The target was an ATP-binding protein from Bacteroidales, possibly a single domain of it. Its site consisted of two helical stretches and the loops beside them.

Target sequence: LLYVKAFIERMIELARHQNPCDTICFHTEISPADLILYADENLIAQVVINLLKNAIQAIGSQPDGRIELRAYCNDMEEIWIEIKNNGPEIPSEIAEHIFIPFFTTKENGSGIGLSISRQIMRLSGGSLTLLREKETTFILKFK

Starting design, a 63-residue minibinder: QNDMRLLSLDEIQEFVEELEKIMREYIRKNGGKSSPEEDERFFERTWDRLKRIFVRRARRRRQ

The predicted pose of the binder on its target:
Amino acid sequence: LLYVKAFIERMIELARHQNPCDTICFHTEISPADLILYADENLIAQVVINLLKNAIQAIGSQPDGRIELRAYCNDMEEIWIEIKNNGPEIPSEIAEHIFIPFFTTKENGSGIGLSISRQIMRLSGGSLTLLREKETTFILKFK
Amino acid sequence: QNDMRLLSLDEIQEFVEELEKIMREYIRKNGGKSSPEEDERFFERTWDRLKRIFVRRARRRRQ
């Protein structure tokens, strides 16, 4: 019940309104262009907005800040939405803890948003994962 | 059984804000010494309690 391209475009506009990000370039790649996702729009919007906020905050005032959103159907017929940013890498020693409810609010976090996002994805029958490479990528996986 | 689907975007945002408030108070009281397992259980119980409140209100609003 979601037309993914239009949904992602609305999420970017909303996130830009809510968070200062004048120097950040947003890129999208939706394949196929008419990709459809069966999910609750309001619940998934909360996840995507939180992840975009985290990405904007991670980039801060960094020159050449960039956020990439990709959505596609993989070889297993799962729909994935990837949100990648070129802000500072998440240190490996905290990456396995980043979804724990208190970790991000205790010292260096902005709240429990990642824990909430993971719970929403679980309730939707999917998952939220972190891919640690050169650039931070959060992946919403839908069955 | 995903009754959260009954909530509007505004209601989901209110749910998230209330959950954050409760979780911050929990962290403050425990001084950051609770185990990950205890934190997860508290999160899950709080989630369920708030969900019941918000879903019940959303059902009343609809009729």

The binder's N-terminal loop and the beginning of its first helix lay against target Asp40, Asn42, Leu43 and Gln46. That helix continued past target Ile116 and Ile112 to Phe102, and the second helix ran back over Pro101, Ser115, Gln119 and Leu123. All structures and outcomes were computed with a model, not measured. Each trial mutated the best design so far, called the reference, and was compared with it.

Trial 1, R5H, scored about level with the reference. In the binder's N-terminal loop, Arg5 had rested against target Asp40, whereas histidine only grazed Asp40 and Leu43. The arginine contact appeared to contribute little, and the starting design remained the reference.

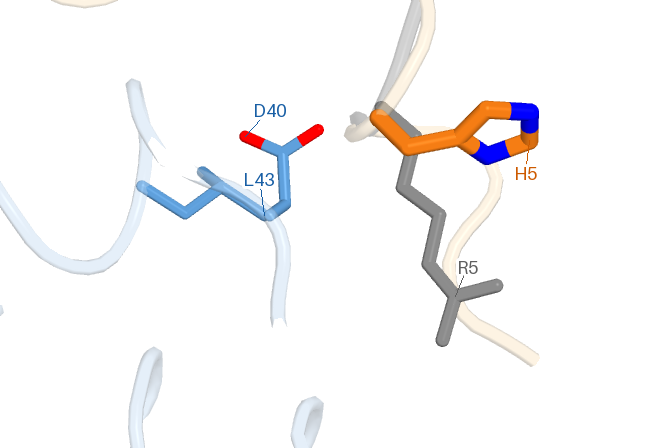
R5H beside target Asp40 and Leu43, with the old side chain in gray, the new one in orange and target residues in blue. Here and below, any dashes link polar atoms that lie close in one sampled model; the text goes by what most predictions agree on, which may be fewer bonds.

In trial 2, L9F made the modelled interaction stronger. Leu9, on the binder's first helix, had touched target Asn42, and phenylalanine kept that contact while also reaching Ala45. The larger ring probably covered more of this target helix. Farther along, binder Arg24 gained a hydrogen bond to the backbone of target Gly109. L9F was carried forward.

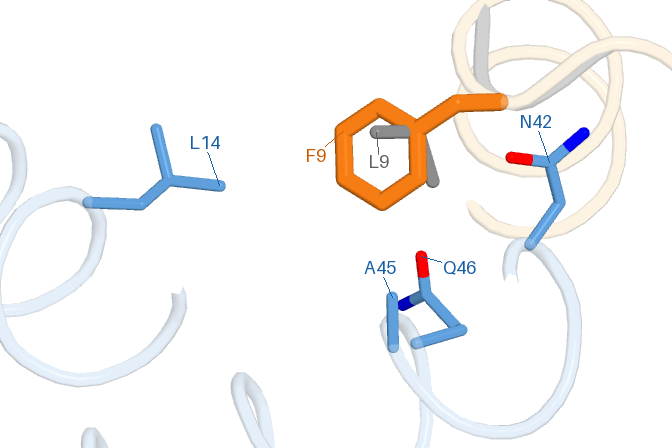
L9F with target Leu14, Asn42, Ala45 and Gln46.

Trial 3 combined F9S + E20V and scored far below the reference. Serine at binder position 9 lost target Ala45 and hardly reached Asn42, while valine at position 20 lay against target Ile112 as glutamate had. Removal of the ring was the likelier cause, although the two mutations were not tested separately.

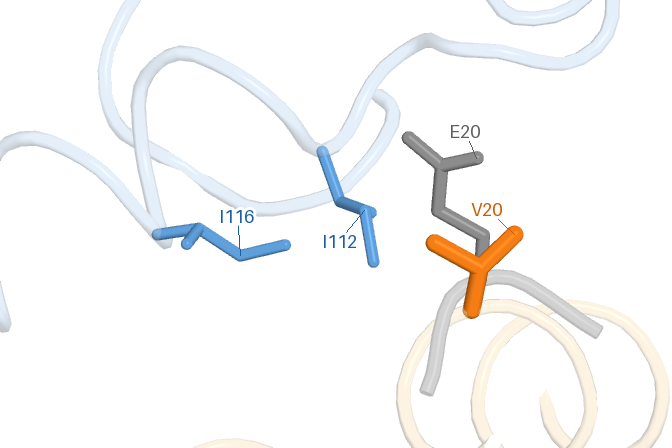
E20V with target Ile112 and Ile116.

With F43I in trial 4, the modelled interaction became much weaker. Phe43, on the binder's second helix, had spanned target Pro101, Ser115, Ile116 and Gln119. Isoleucine met only the loop residues Pro101 and Phe102, and binder Trp47 also lost its contact with target Ile116. Hydrophobicity alone seemed insufficient, since the shorter, branched side chain no longer bridged the target's loop and helix.

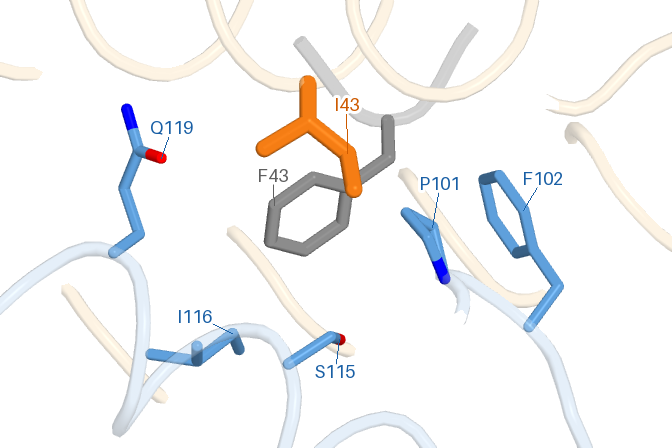
F43I among target Pro101, Phe102, Ser115, Ile116 and Gln119.

Trial 5, I12K + M23Y, was expected to hurt binding greatly. On the binder's first helix, Ile12 had sat against target Asn42, Leu43 and Gln46, and Met23 against Phe102 and Ile112. The variant could not be placed reliably on the target, so its new contacts were unknown. A charge in a packed position or a bulky ring replacing flexible methionine could each have been responsible.

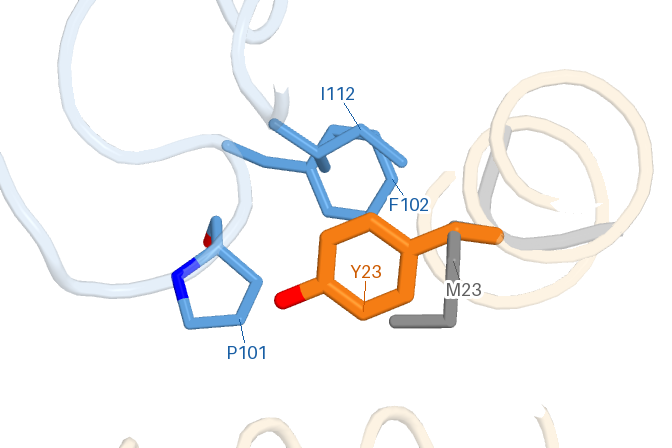
M23Y with target Pro101, Phe102 and Ile112, the variant overlaid on the reference's pose.

N2L, in trial 6, left the modelled interaction essentially unchanged. Asn2 in the binder's N-terminal loop had touched target Leu123, while leucine found no lasting partner. The hydrogen bond from binder Arg24 to target Gly109 also disappeared, suggesting that neither contact was essential. The mutation was not kept.

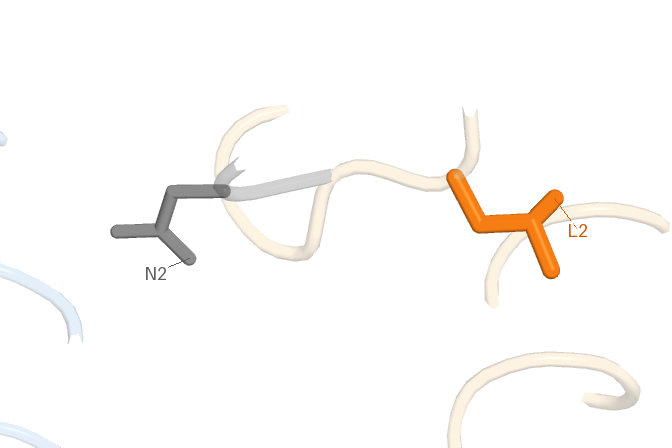
N2L, with the reference binder overlaid on the new pose and no target residue near enough to be drawn.

In trial 7, F9T + E20W scored far below the reference. Threonine at binder position 9 merely brushed target Asn42 and gave up Ala45. Tryptophan at position 20 touched target Ser110 as well as Ile112, and binder Arg24 lost its bond to target Gly109. As in trial 3, a small polar residue had replaced Phe9, but both trials also removed Glu20, so the blame could not be assigned.

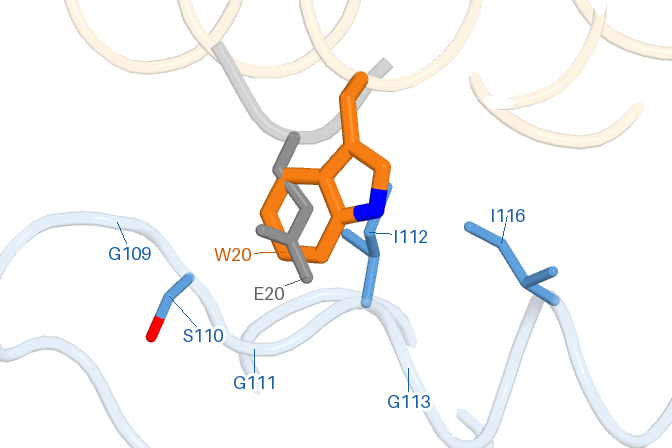
E20W with target Gly109, Ser110, Gly111, Ile112, Gly113 and Ile116.

Trial 8, R5K + E40V, was expected neither to help nor to hurt. Lysine at binder position 5 preserved the contact with target Asp40. On the binder's second helix, Glu40 had formed a salt bridge with target Arg118, whereas valine only skimmed Ile100 and Pro101. Unless the mutations offset each other, that salt bridge was worth little. Neither was retained.

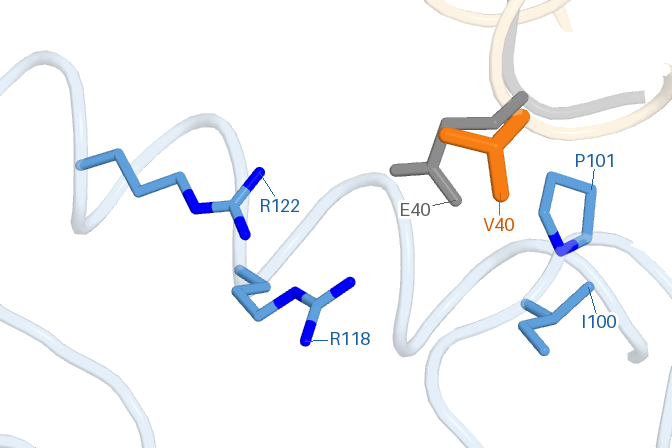
E40V near target Ile100, Pro101, Arg118 and Arg122.

I27V scored about the same as the reference in trial 9 and was set aside. Ile27, late in the binder's first helix, had leaned on target Phe102, and the shorter valine made no consistent contact. Hydrophobic packing from this position appeared dispensable.

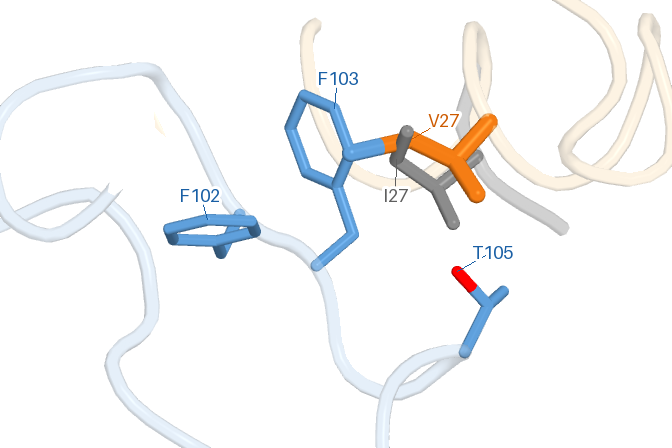
I27V with target Phe102, Phe103 and Thr105.

Trial 10 introduced L19K, and the modelled interaction held steady. Binder Leu19 had touched target Ile112 and Ile116. Lysine kept only Ile116, plausibly through the hydrocarbon part of its side chain. Binder Ile27 picked up target Ile112, while binder Arg24 lost its bond to target Gly109. The reference stayed as it was.

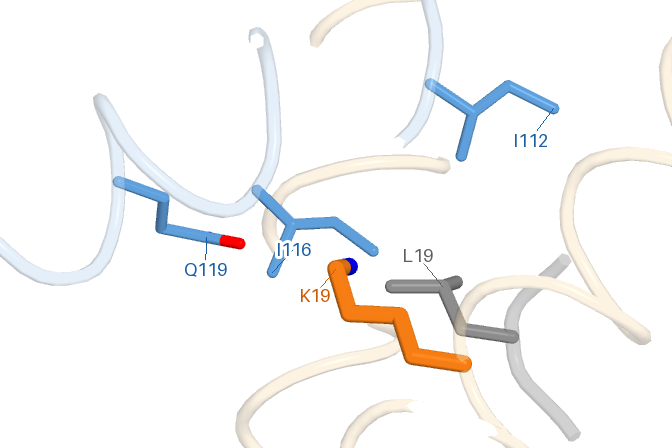
L19K beside target Ile112, Ile116 and Gln119.

R24H + W47D made the modelled interaction far weaker in trial 11. Binder Arg24 had bonded to the backbone of target Gly109, and binder Trp47 had covered target Ile116, Gln119 and Leu123. No trustworthy arrangement of the new complex emerged. Because the Arg24 bond had vanished harmlessly in other trials, placing a short, charged aspartate against a largely hydrophobic patch was the more plausible cause, though it was not isolated.

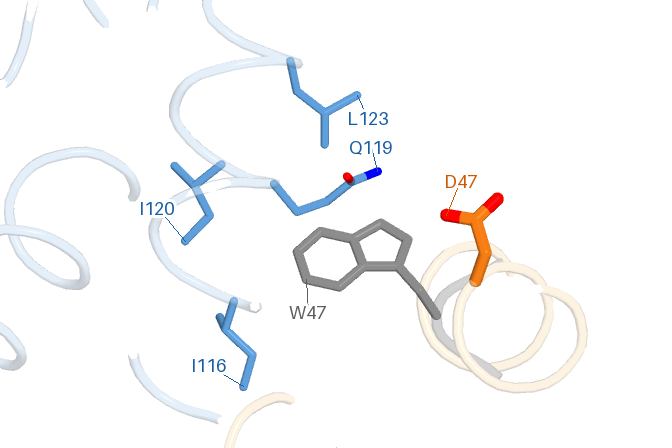
W47D with target Ile116, Gln119, Ile120 and Leu123, the variant overlaid on the reference's pose.

In trial 12, S8L scored on a par with the reference and was not kept. Both serine and leucine at this binder loop position made only glancing contact with target Asn42, so the added hydrophobic bulk apparently had little to rest against.

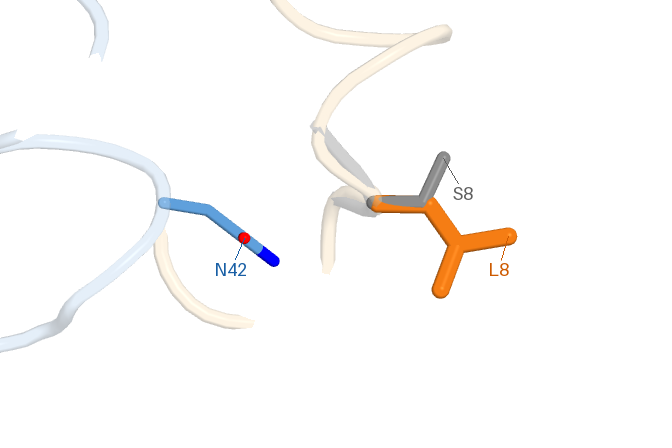
S8L next to target Asn42.

Trial 13, E40F + F43T, was expected to hurt binding severely. Phenylalanine at binder position 40 traded the salt bridge with target Arg118 for packing against Ile100 and Pro101. Threonine at position 43 lost the target helix and scarcely met Pro101. Binder Trp47 again lost target Ile116, although binder Asp39 gained a salt bridge with target Lys106. The resemblance to trial 4 pointed to the missing ring at position 43, for which a ring one turn away seemed no substitute.

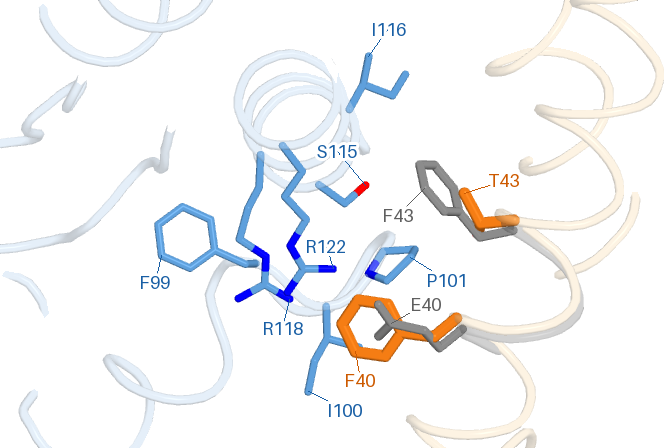
E40F + F43T with target Phe99, Ile100, Pro101, Ser115, Ile116, Arg118 and Arg122.

With I27N in trial 14, the design scored above the reference. Asparagine lay against target Phe102 just as isoleucine had, so the local contacts did not explain the gain. Elsewhere, binder Glu20 gained packing and a hydrogen bond with target Ser110, binder Glu40 reached target Ile100, and binder Arg24 lost its bond to target Gly109. The binder may have settled differently against the target's loops. I27N joined L9F in the reference.

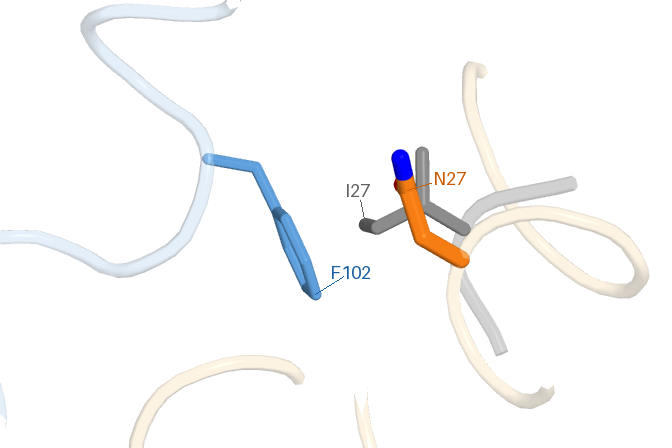
I27N beside target Phe102.

Trial 15 paired R5E + W47F, and the modelled interaction got stronger. Glutamate at binder position 5 still touched target Asp40, despite their like charges. Binder Trp47 had by now contacted target Ile116, Gln119, Ile120 and Leu123, of which phenylalanine kept Gln119 and Leu123. These contacts offered no clear reason for the improvement, and neither mutation could be credited alone. Both were carried forward.

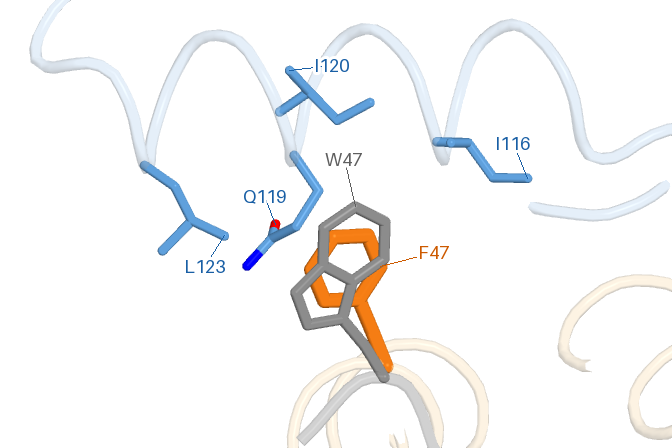
W47F with target Ile116, Gln119, Ile120 and Leu123.

In trial 16, V16A + F43Y scored below the reference. Val16, on the binder's first helix, had fitted against target Gln46 and Ile116, which alanine hardly reached. Tyrosine at position 43 kept the ring's contacts and added hydrogen bonds to the backbone of target Ser115 and Ile116, while binder Glu20 lost its bond to target Ser110. Lost packing at position 16 or the cost of burying a hydroxyl may have outweighed the new bonds.

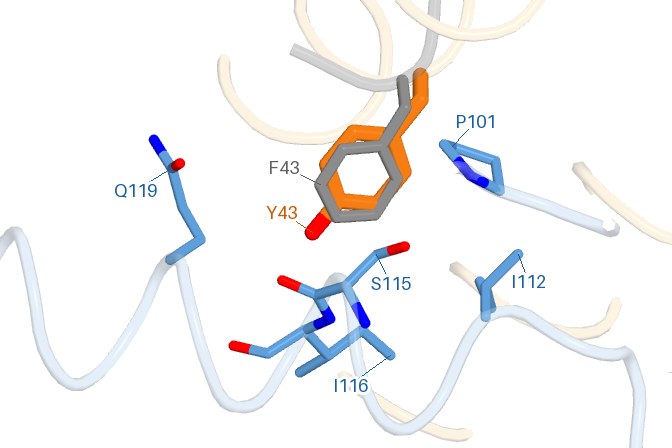
F43Y among target Pro101, Ile112, Ser115, Ile116 and Gln119.

The best design overall came from trial 15. It carried R5E + L9F + I27N + W47F, scored far above the starting design and had a confidently predicted interface.

Final sequence: QNDMELLSFDEIQEFVEELEKIMREYNRKNGGKSSPEEDERFFERTFDRLKRIFVRRARRRRQ

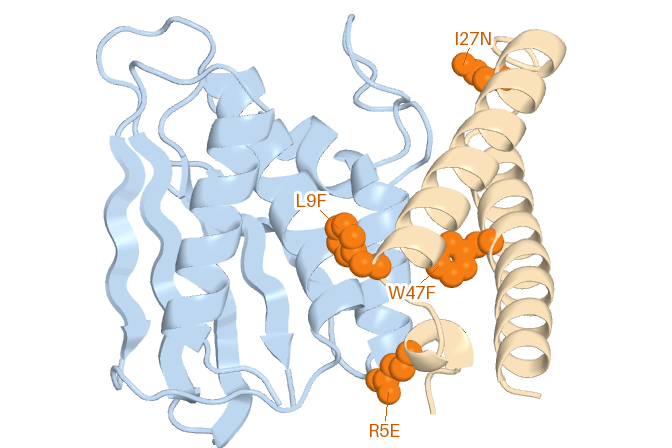
The final complex, with the target in pale blue, the binder in pale orange and side chains that differ from the start as orange spheres.

The predictions favored a binder with aromatic rings at three places: Phe9 against target Asn42, Phe43 bridging target Pro101 to Ser115 and Ile116, and Phe47 over target Gln119 and Leu123. Single mutations supported the first two, while position 47 was only changed in pairs. Between the rings, the best design kept hydrophobic Ile12, Val16 and Met23 along target Leu43, Gln46, Ile116, Ile112 and Phe102. Near the target's loops, asparagine was preferred at binder position 27, and binder Glu20 supplied a hydrogen bond to target Ser110. Binder positions 2, 5, 8 and 19 tolerated the changes tried, and the salt bridge from position 40 appeared optional.

The clearest thing to avoid was a smaller, branched side chain at binder position 43. With the caution due to paired mutations, the predictions also disfavored small polar residues at position 9, lysine at 12, alanine at 16 and aspartate at 47. Added hydrogen bonds or salt bridges did not rescue variants that had given up central packing.